# Fitting a nanobody to an Ignicoccus protein

The surface our nanobody covered ran from two helices, across a loop, to strands bearing aromatic and acidic side chains. It belonged to an Ignicoccus protein annotated as dihydroorotate dehydrogenase.

The target: MIIISTLPNREDAKKIARTLVEKRLVACAWVLGEIQSFYIWKDQLQEDEETVLVLKVPKEKASEAINELRNLHPYEVPEIIAVEADYVLPEYLKWAKEVCEK

The starting nanobody: EVQLVESGGGLVQPGGSLRLSCVGSGRTSSINAVGWYRQAPGQEPEFLARILGKDVTVYADSVKGRFTISRDLAKSTVYLQMDYLKPEDTAVYYCNAYIGRPSGQAWGQGTQVTVSS

Folding the sequences together gives this model.
Amino acid sequence: MIIISTLPNREDAKKIARTLVEKRLVACAWVLGEIQSFYIWKDQLQEDEETVLVLKVPKEKASEAINELRNLHPYEVPEIIAVEADYVLPEYLKWAKEVCEK
Amino acid sequence: EVQLVESGGGLVQPGGSLRLSCVGSGRTSSINAVGWYRQAPGQEPEFLARILGKDVTVYADSVKGRFTISRDLAKSTVYLQMDYLKPEDTAVYYCNAYIGRPSGQAWGQGTQVTVSS
Repeated sequence: MIIISTLPNREDAKKIARTLVEKRLVACAWVLGEIQSFYIWKDQLQEDEETVLVLKVPKEKASEAINELRNLHPYEVPEIIAVEADYVLPEYLKWAKEVCEK
Repeated sequence: EVQLVESGGGLVQPGGSLRLSCVGSGRTSSINAVGWYRQAPGQEPEFLARILGKDVTVYADSVKGRFTISRDLAKSTVYLQMDYLKPEDTAVYYCNAYIGRPSGQAWGQGTQVTVSS
């Protein structure tokens, strides 16, 4: 499963990524460079610079990973979107499950 | 509504220490992270540190090793311990929290820190 979130800066994203991997709640985390986000907030168009966090997590760990991401996320209403993969290379999936087992 | 109030600023000699406090009030149960920023006259605000959740901390390189952020959840208070202060640390220090998305932010009024011999 892939979980996508956005954060206010690279330092926050890197710290969250490290924390989740060290806790073995996710198998792998990407911190992607800054993006421009466009959205409506309080009826006004907003344009912000954010950092993208991408997590790779076995389906059975996804709820726990999402809960911890939410607990660490600096935003009150964070973007957290989970996407199920149609295909995962079997050897990668096995590795990801083993890393997230206690 | 969330309100943040800083305190603990003042005048200190180089090499000295100060501890800033950020006290939150209002609907603070939704505040997941508190950050510290500073702004010197004529400069852009600089991020210093943020505490995420209970005890996960993020530091800017410029203050790592000298500044320590911590929180007391029972008092709804976040602290910034500043050690080995330098004249270039002179600024107004602000605490900050995100309310909703990145465009929704609560800021304190600021507390002046002056480091001079």

Residues were numbered sequentially along each chain, without an antibody scheme. Of the nanobody's binding loops, CDR2 lay on the helices, CDR1 met the target's Arg70 to Glu76 stretch, and CDR3 reached the strands. Every structure and binding change here came from computer prediction, and none was measured. Each trial made two swaps in the best nanobody so far, the current lead.

## Threonine in place of Ile99, lysine in place of Pro102

Ile99 grazed the target's Trp41 and Glu76, while Pro102 rested on its Tyr39, Glu50 and Tyr75. Upon these swaps, the complex was predicted to form more readily, and both were carried forward. Lys102 hydrogen-bonded to the target backbone at Pro8 and Glu49, and neighbouring Arg101 gained a salt bridge to target Glu79. Positive charge probably suited this acidic patch, though Thr99, still peripheral, may have contributed.

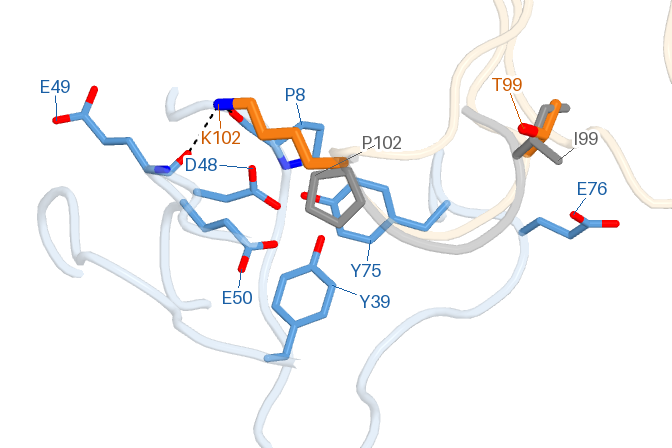
Lys102 and Thr99 (orange) replace proline and isoleucine (gray) near target Pro8, Glu49 and Glu76 (blue). These views use one predicted model apiece and draw its polar contacts as dashes; the description keeps to bonds found in a majority of the models.

## Tyrosine in place of Leu52, alanine in place of Ser103

Leu52 touched target Ile16 and Leu72; Ser103 hydrogen-bonded to target Tyr39, Gln46 and Asp48. The modelled interaction suffered, so neither swap stayed. Tyr52 gained a hydrogen bond to target Asp12, but Ala103 bonded only through its backbone. Losing serine's hydroxyl may have outweighed the gain.

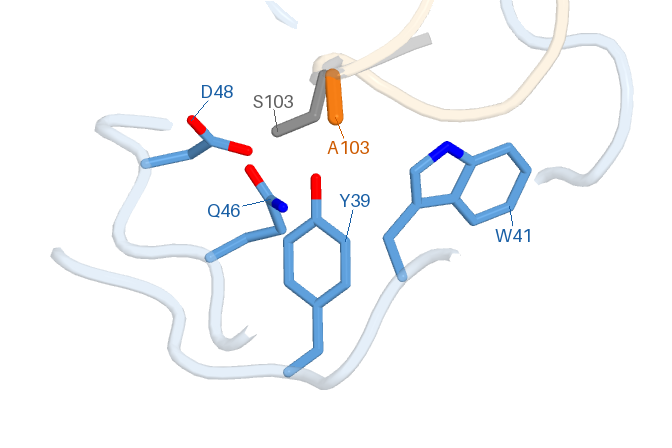
Alanine in place of Ser103, near target Tyr39, Gln46 and Asp48.

## Arginine in place of Ser30, tyrosine in place of Leu52

Ser30 hydrogen-bonded to target Glu76, and Leu52 sat against the helices. Here the computed call was flat, and the current lead stood. Tyr52 again bonded to target Asp12, but target Glu76 lost both that serine bond and its salt bridge with binder Arg27. Perhaps gains and losses cancelled.

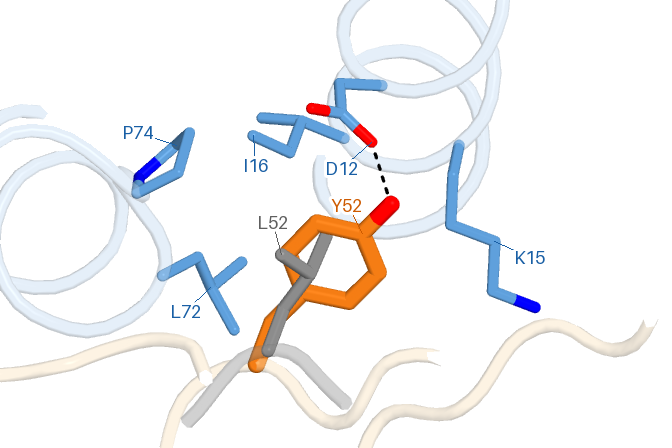
Tyrosine in place of Leu52, near target Asp12, Lys15 and Leu72.

## Arginine in place of Asn32, methionine in place of Val34

Asn32 bonded to the target backbone at Arg70 and His73; Val34 made no lasting contact. Applied to the current lead, the pair was predicted to be binding-neutral and was dropped. Arg32 kept the Arg70 bond and spread over target Pro74, Tyr75 and Glu76. Its closeness to Arg70's positive charge, and the loss of binder Ser30's hydrogen bond, possibly offset that packing.

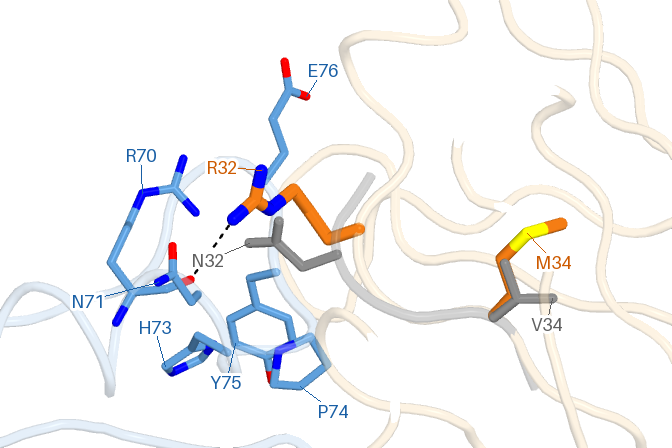
Arginine and methionine in place of Asn32 and Val34, with target Arg70 and Pro74.

## Tyrosine in place of Arg50, isoleucine in place of Gly100

Arg50 formed a salt bridge with target Asp12, and Gly100 bonded backbone to backbone with target Glu76 and Val77. The variant's affinity was estimated to be far lower than the current lead's. No reliable pose emerged, so lost charge pairing and crowding at the glycine remained guesses.

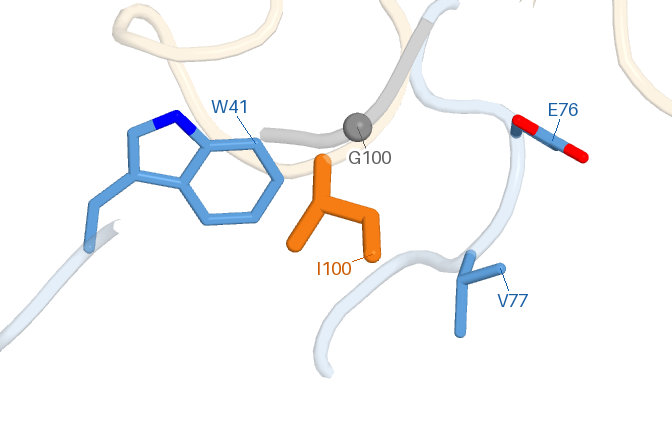
Isoleucine in place of Gly100, with target Trp41, Glu76 and Val77.

## Serine in place of Asn32, tyrosine in place of Arg101

Asn32 held the target's backbone, while Arg101 made salt bridges to target Glu50 and Glu79. Upon these swaps, the complex was expected to form less readily. Ser32 bonded only to target His73, and Tyr101 lay on target Tyr39 and Trp41. A neutral ring was probably a poor substitute for charge between the glutamates.

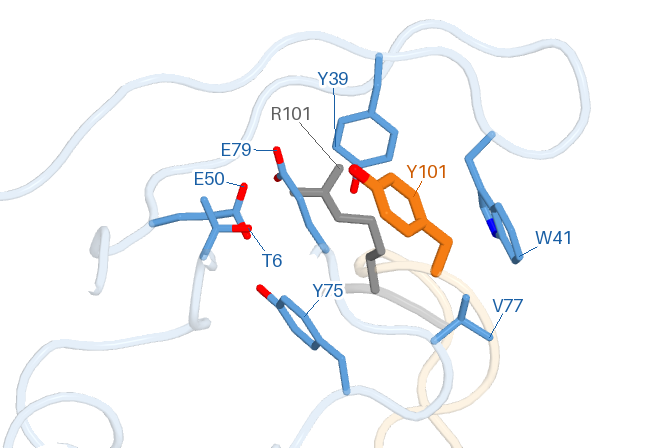
Tyrosine in place of Arg101, among target Tyr39, Trp41, Glu50 and Glu79.

## Phenylalanine in place of Leu52, arginine in place of Gly100

Leu52 covered target Ile16 and Leu72, and Gly100 hugged the target's loop. The predicted interaction suffered. Phe52 preserved leucine's contacts and added target Asp12, whereas Arg100 leaned on target Trp41 without the backbone bonds. That close pairing may have required glycine's small size and flexibility.

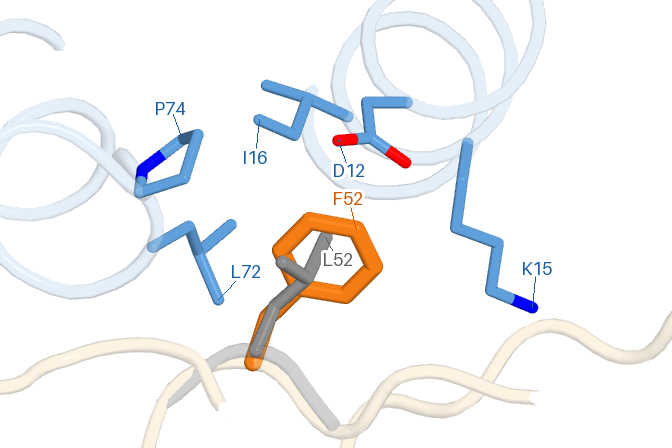
Phenylalanine in place of Leu52, near target Asp12, Ile16 and Leu72.

## Arginine in place of Leu52, aspartate in place of Lys102

Leu52 occupied a hydrophobic patch; Lys102 bonded to the target backbone and lay against target Asp48. The computed call was binding sharply down, with no trustworthy pose. Aspartate might have been repelled by the acidic strands, and arginine might have suited the hydrophobic patch poorly.

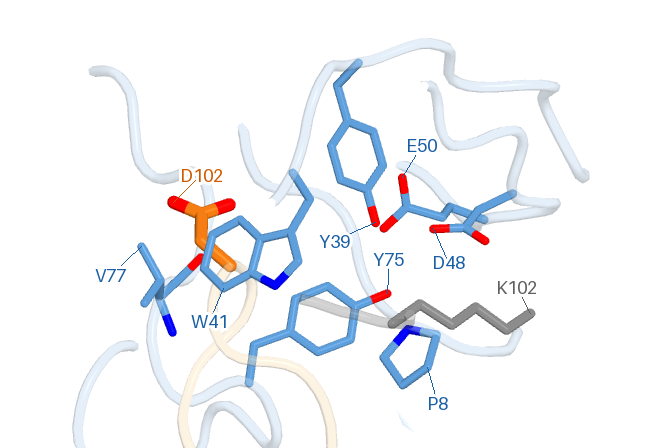
Aspartate in place of Lys102, laid onto the earlier pose near target Asp48 and Glu50.

## Alanine in place of Thr57, lysine in place of Arg101

Thr57 brushed target Lys15; Arg101 reached target Thr6, Tyr39, Glu50, Tyr75 and Glu79. Applied to the current lead, these swaps were modelled as binding-neutral, and neither was kept. Ala57 stayed marginal, and Lys101 retained just the Tyr39 contact and the Glu79 bridge. Keeping a positive charge was apparently enough.

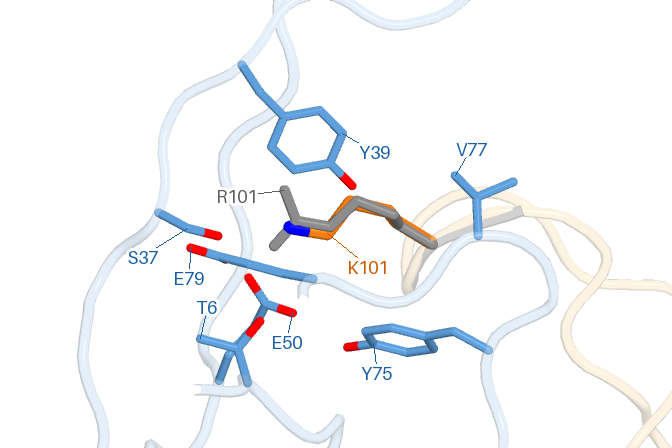
Lysine in place of Arg101, near target Tyr39, Glu50 and Glu79.

## Leucine in place of Tyr98, aspartate in place of Gly100

Tyr98 nestled against target Pro8, Pro74 and Tyr75, beside Gly100's backbone pairing. Estimated affinity fell far below the current lead's, and the nanobody could not be placed reliably. Losing the broad ring could have hurt, as could bringing an acid toward target Glu76.

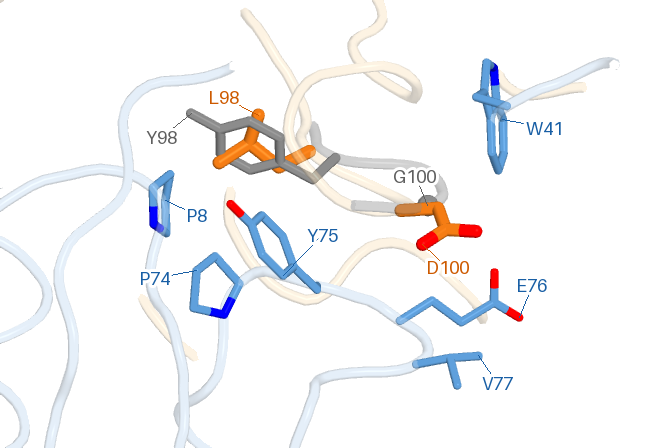
Leucine and aspartate in place of Tyr98 and Gly100, with target Pro74, Tyr75 and Glu76.

## Lysine in place of Leu52, arginine in place of Gly100

Leu52 met the target's helices, and Gly100 its loop. Upon these swaps, the complex was predicted to form far less readily, and its geometry was uncertain. Arg100 had fared less badly alongside phenylalanine, suggesting that target Ile16 and Leu72 preferred a hydrophobic neighbour to a charged one.

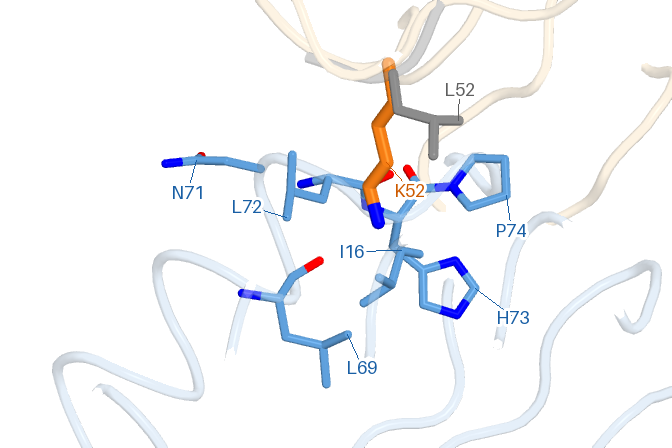
Lysine in place of Leu52, laid onto the earlier pose near target Ile16 and Leu72.

## Threonine in place of Leu52, serine in place of Gly100

Again, Leu52 supplied hydrophobic packing and Gly100 backbone bonds. The modelled interaction suffered badly, leaving no dependable contacts to inspect. Threonine may have been too short and polar, or even serine too much side chain for the glycine's position.

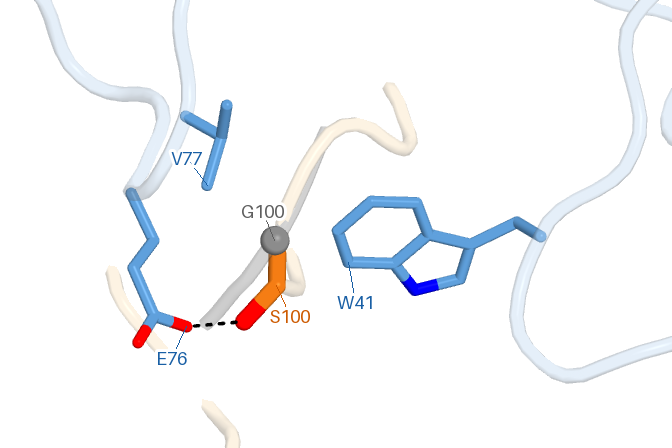
Serine in place of Gly100, with target Trp41, Glu76 and Val77.

## Tyrosine in place of Gly100, lysine in place of Arg101

Gly100 paired with target Glu76 and Val77, and Arg101 with target Glu50 and Glu79. The predicted call was binding steeply down. Lys101 kept the salt bridges, but Tyr100 traded backbone bonds for contact with target Tyr39 and Trp41. Since lysine had been tolerated earlier, suspicion fell on the tyrosine.

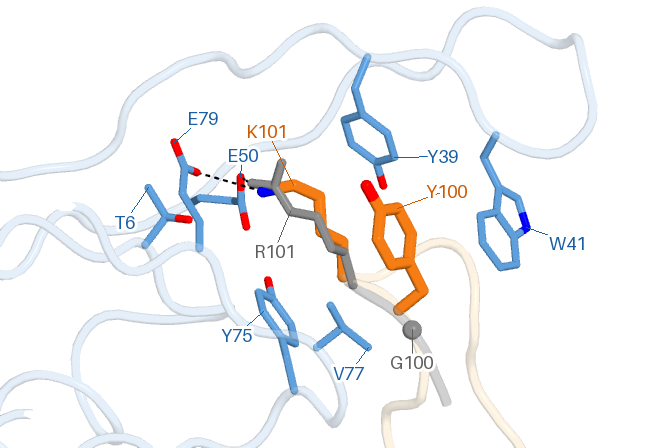
Tyrosine and lysine in place of Gly100 and Arg101, near target Tyr39, Trp41 and Glu79.

## Arginine in place of Asn32, asparagine in place of Ser103

Asn32 bonded to target Arg70 and His73, and Ser103 to target Tyr39, Gln46 and Asp48. Applied to the current lead, the pair favored predicted binding, and both were carried forward. Arg32 kept the Arg70 bond and touched target Pro74. Asn103 kept the Tyr39 bond while settling against target Tyr39, Trp41 and Gln46. Arg32's earlier pairing had been neutral, so asparagine's mix of bonding and packing seemed the likelier help, though it was never tested alone.

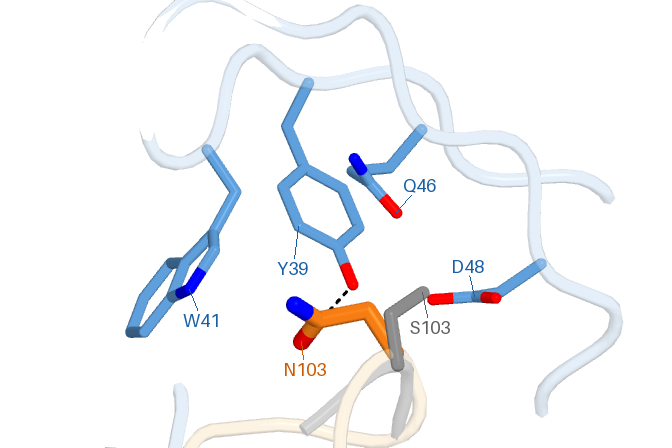
Asparagine in place of Ser103, near target Tyr39, Trp41 and Gln46.

## Alanine in place of Arg32, valine in place of Gly100

Arg32 contacted target Arg70 and Pro74, while Gly100 held the loop's backbone. The variant's affinity was estimated to be far lower than the current lead's. Ala32 lost steady contact, and Val100 rested on target Trp41 without glycine's bonds. A new backbone bond from binder Thr99 to target Glu76 apparently could not compensate.

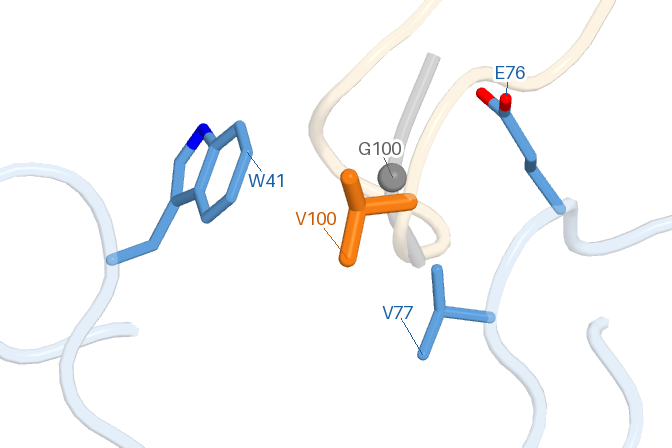
Valine in place of Gly100, near target Trp41, Glu76 and Val77.

## Phenylalanine in place of Arg101, serine in place of Asn103

Arg101 bridged the target's glutamates, and Asn103 lay against its aromatic rings. Upon these swaps, the complex was expected to form much less readily. Phe101 touched target Tyr39 and Trp41, Ser103 packed less widely, and binder Lys102 left target Pro8 for a salt bridge with Glu50. Removing arginine's charge plausibly unsettled its neighbour too.

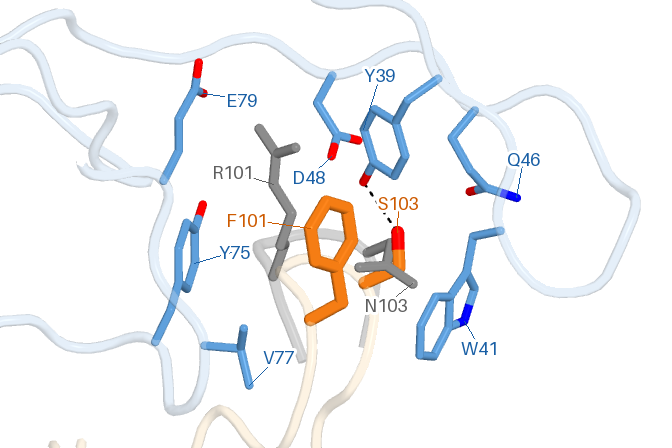
Phenylalanine and serine in place of Arg101 and Asn103, near target Tyr39, Trp41 and Glu79.

## Glutamate in place of Thr57, tryptophan in place of Lys102

Thr57 skimmed target Lys15; Lys102 bonded to the target backbone at Pro8 and Glu49. The computed interaction suffered greatly. Glu57 remained peripheral. Trp102 found target Tyr39, Trp41 and Tyr75, but lysine's bonds vanished, as did binder Gly100's bond to target Val77. The bulky ring probably disturbed CDR3's fit.

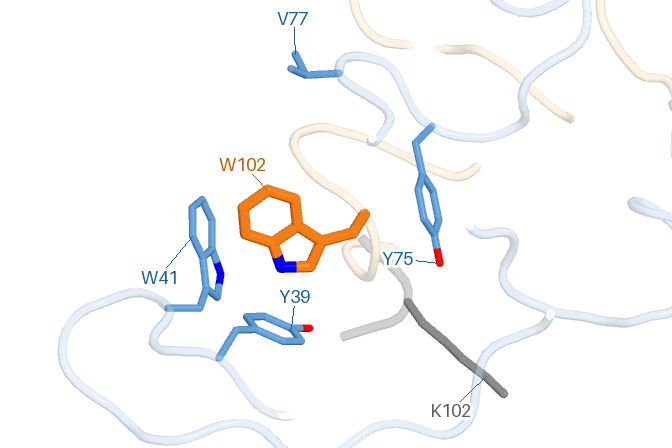
Tryptophan in place of Lys102 near target Tyr39 and Trp41, with the old binder laid onto the new pose.

## Lysine in place of Arg50, tyrosine in place of Arg101

Arg50 paired with target Asp12, and Arg101 with target Glu50 and Glu79. The modelled call was binding far down. Lys50 preserved its salt bridge, but Tyr101 could form none, and binder Lys102 lost its bonds to the target backbone. Again the aromatic swap looked the likelier cause.

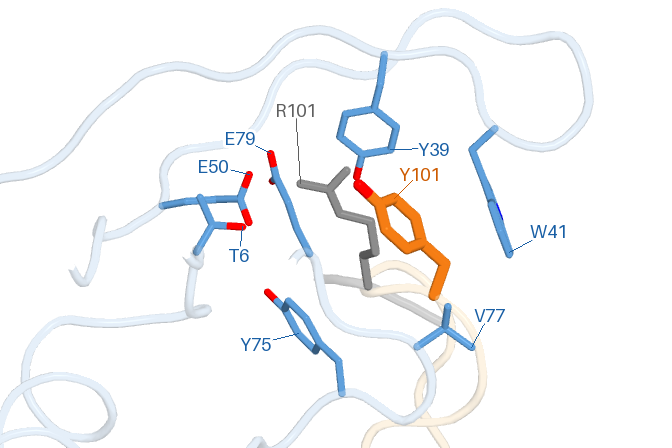
Tyrosine in place of Arg101, near target Tyr39, Glu50 and Glu79.

## Tyrosine in place of Leu52, leucine in place of Val58

Leu52 touched target Ile16 and Leu72, and Val58 touched target Lys15. Applied to the current lead, these swaps favored computed binding, and both were kept. Tyr52 hydrogen-bonded to target Asp12 and reached Lys15, this time retaining Ile16 as well as Leu72. Leu58 extended to target Glu11, and binder Val56 gained target Thr19. Tyrosine's earlier pairings had brought no gain, so the benefit may have come from leucine or from their joint coverage of the helix.

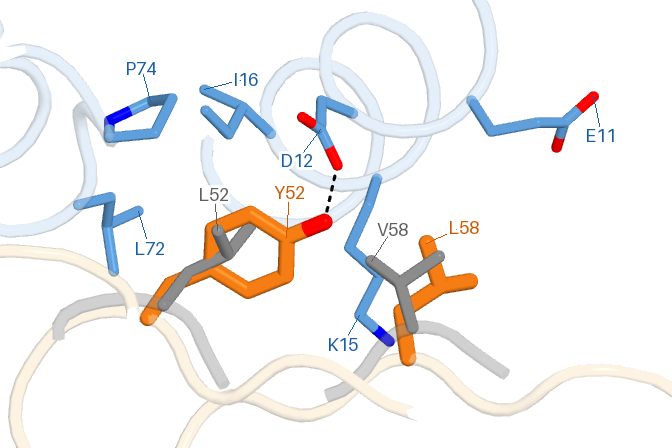
Tyrosine and leucine in place of Leu52 and Val58, near target Glu11, Asp12, Lys15 and Ile16.

## What the target wanted

That last variant was the best overall, with a confidently modelled interface and predicted binding far above the start's. Its new residues were Arg32, Tyr52, Leu58, Thr99, Lys102 and Asn103.

The final nanobody: EVQLVESGGGLVQPGGSLRLSCVGSGRTSSIRAVGWYRQAPGQEPEFLARIYGKDVTLYADSVKGRFTISRDLAKSTVYLQMDYLKPEDTAVYYCNAYTGRKNGQAWGQGTQVTVSS

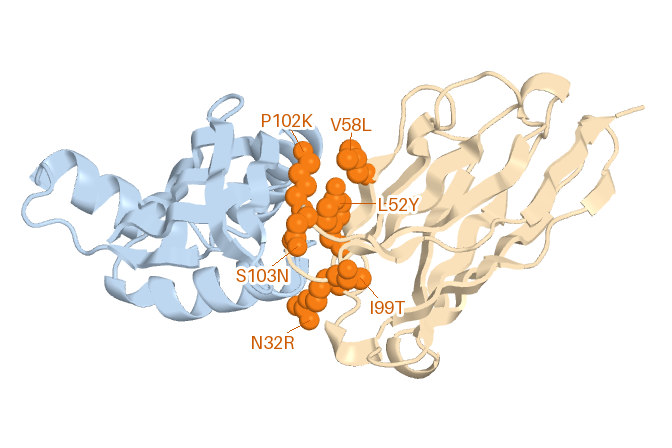
The final complex, with the target pale blue, the binder pale orange and the changed side chains as orange spheres.

In CDR3, the predictions favored glycine at 100, pairing with the target backbone at Glu76 and Val77. Beside it they favored arginine or lysine at 101 for the target's glutamates, lysine at 102 for the backbone of target Pro8 and Glu49, and asparagine at 103, bonding and packing at target Tyr39. Binder Tyr98 supplied a ring against target Pro8, Pro74 and Tyr75.

On the helices, they favored a positive binder residue at 50 facing target Asp12, and a sizeable uncharged one at 52, best as tyrosine alongside Leu58. Binder positions 30, 32, 34 and 57 seemed more forgiving.

Because swaps came in pairs, these preferences remained inferences. Still, the predictions consistently went against designs with any side chain at 100, a ring at 101, an acid or bulky ring at 102, or a positively charged or small polar residue at 52.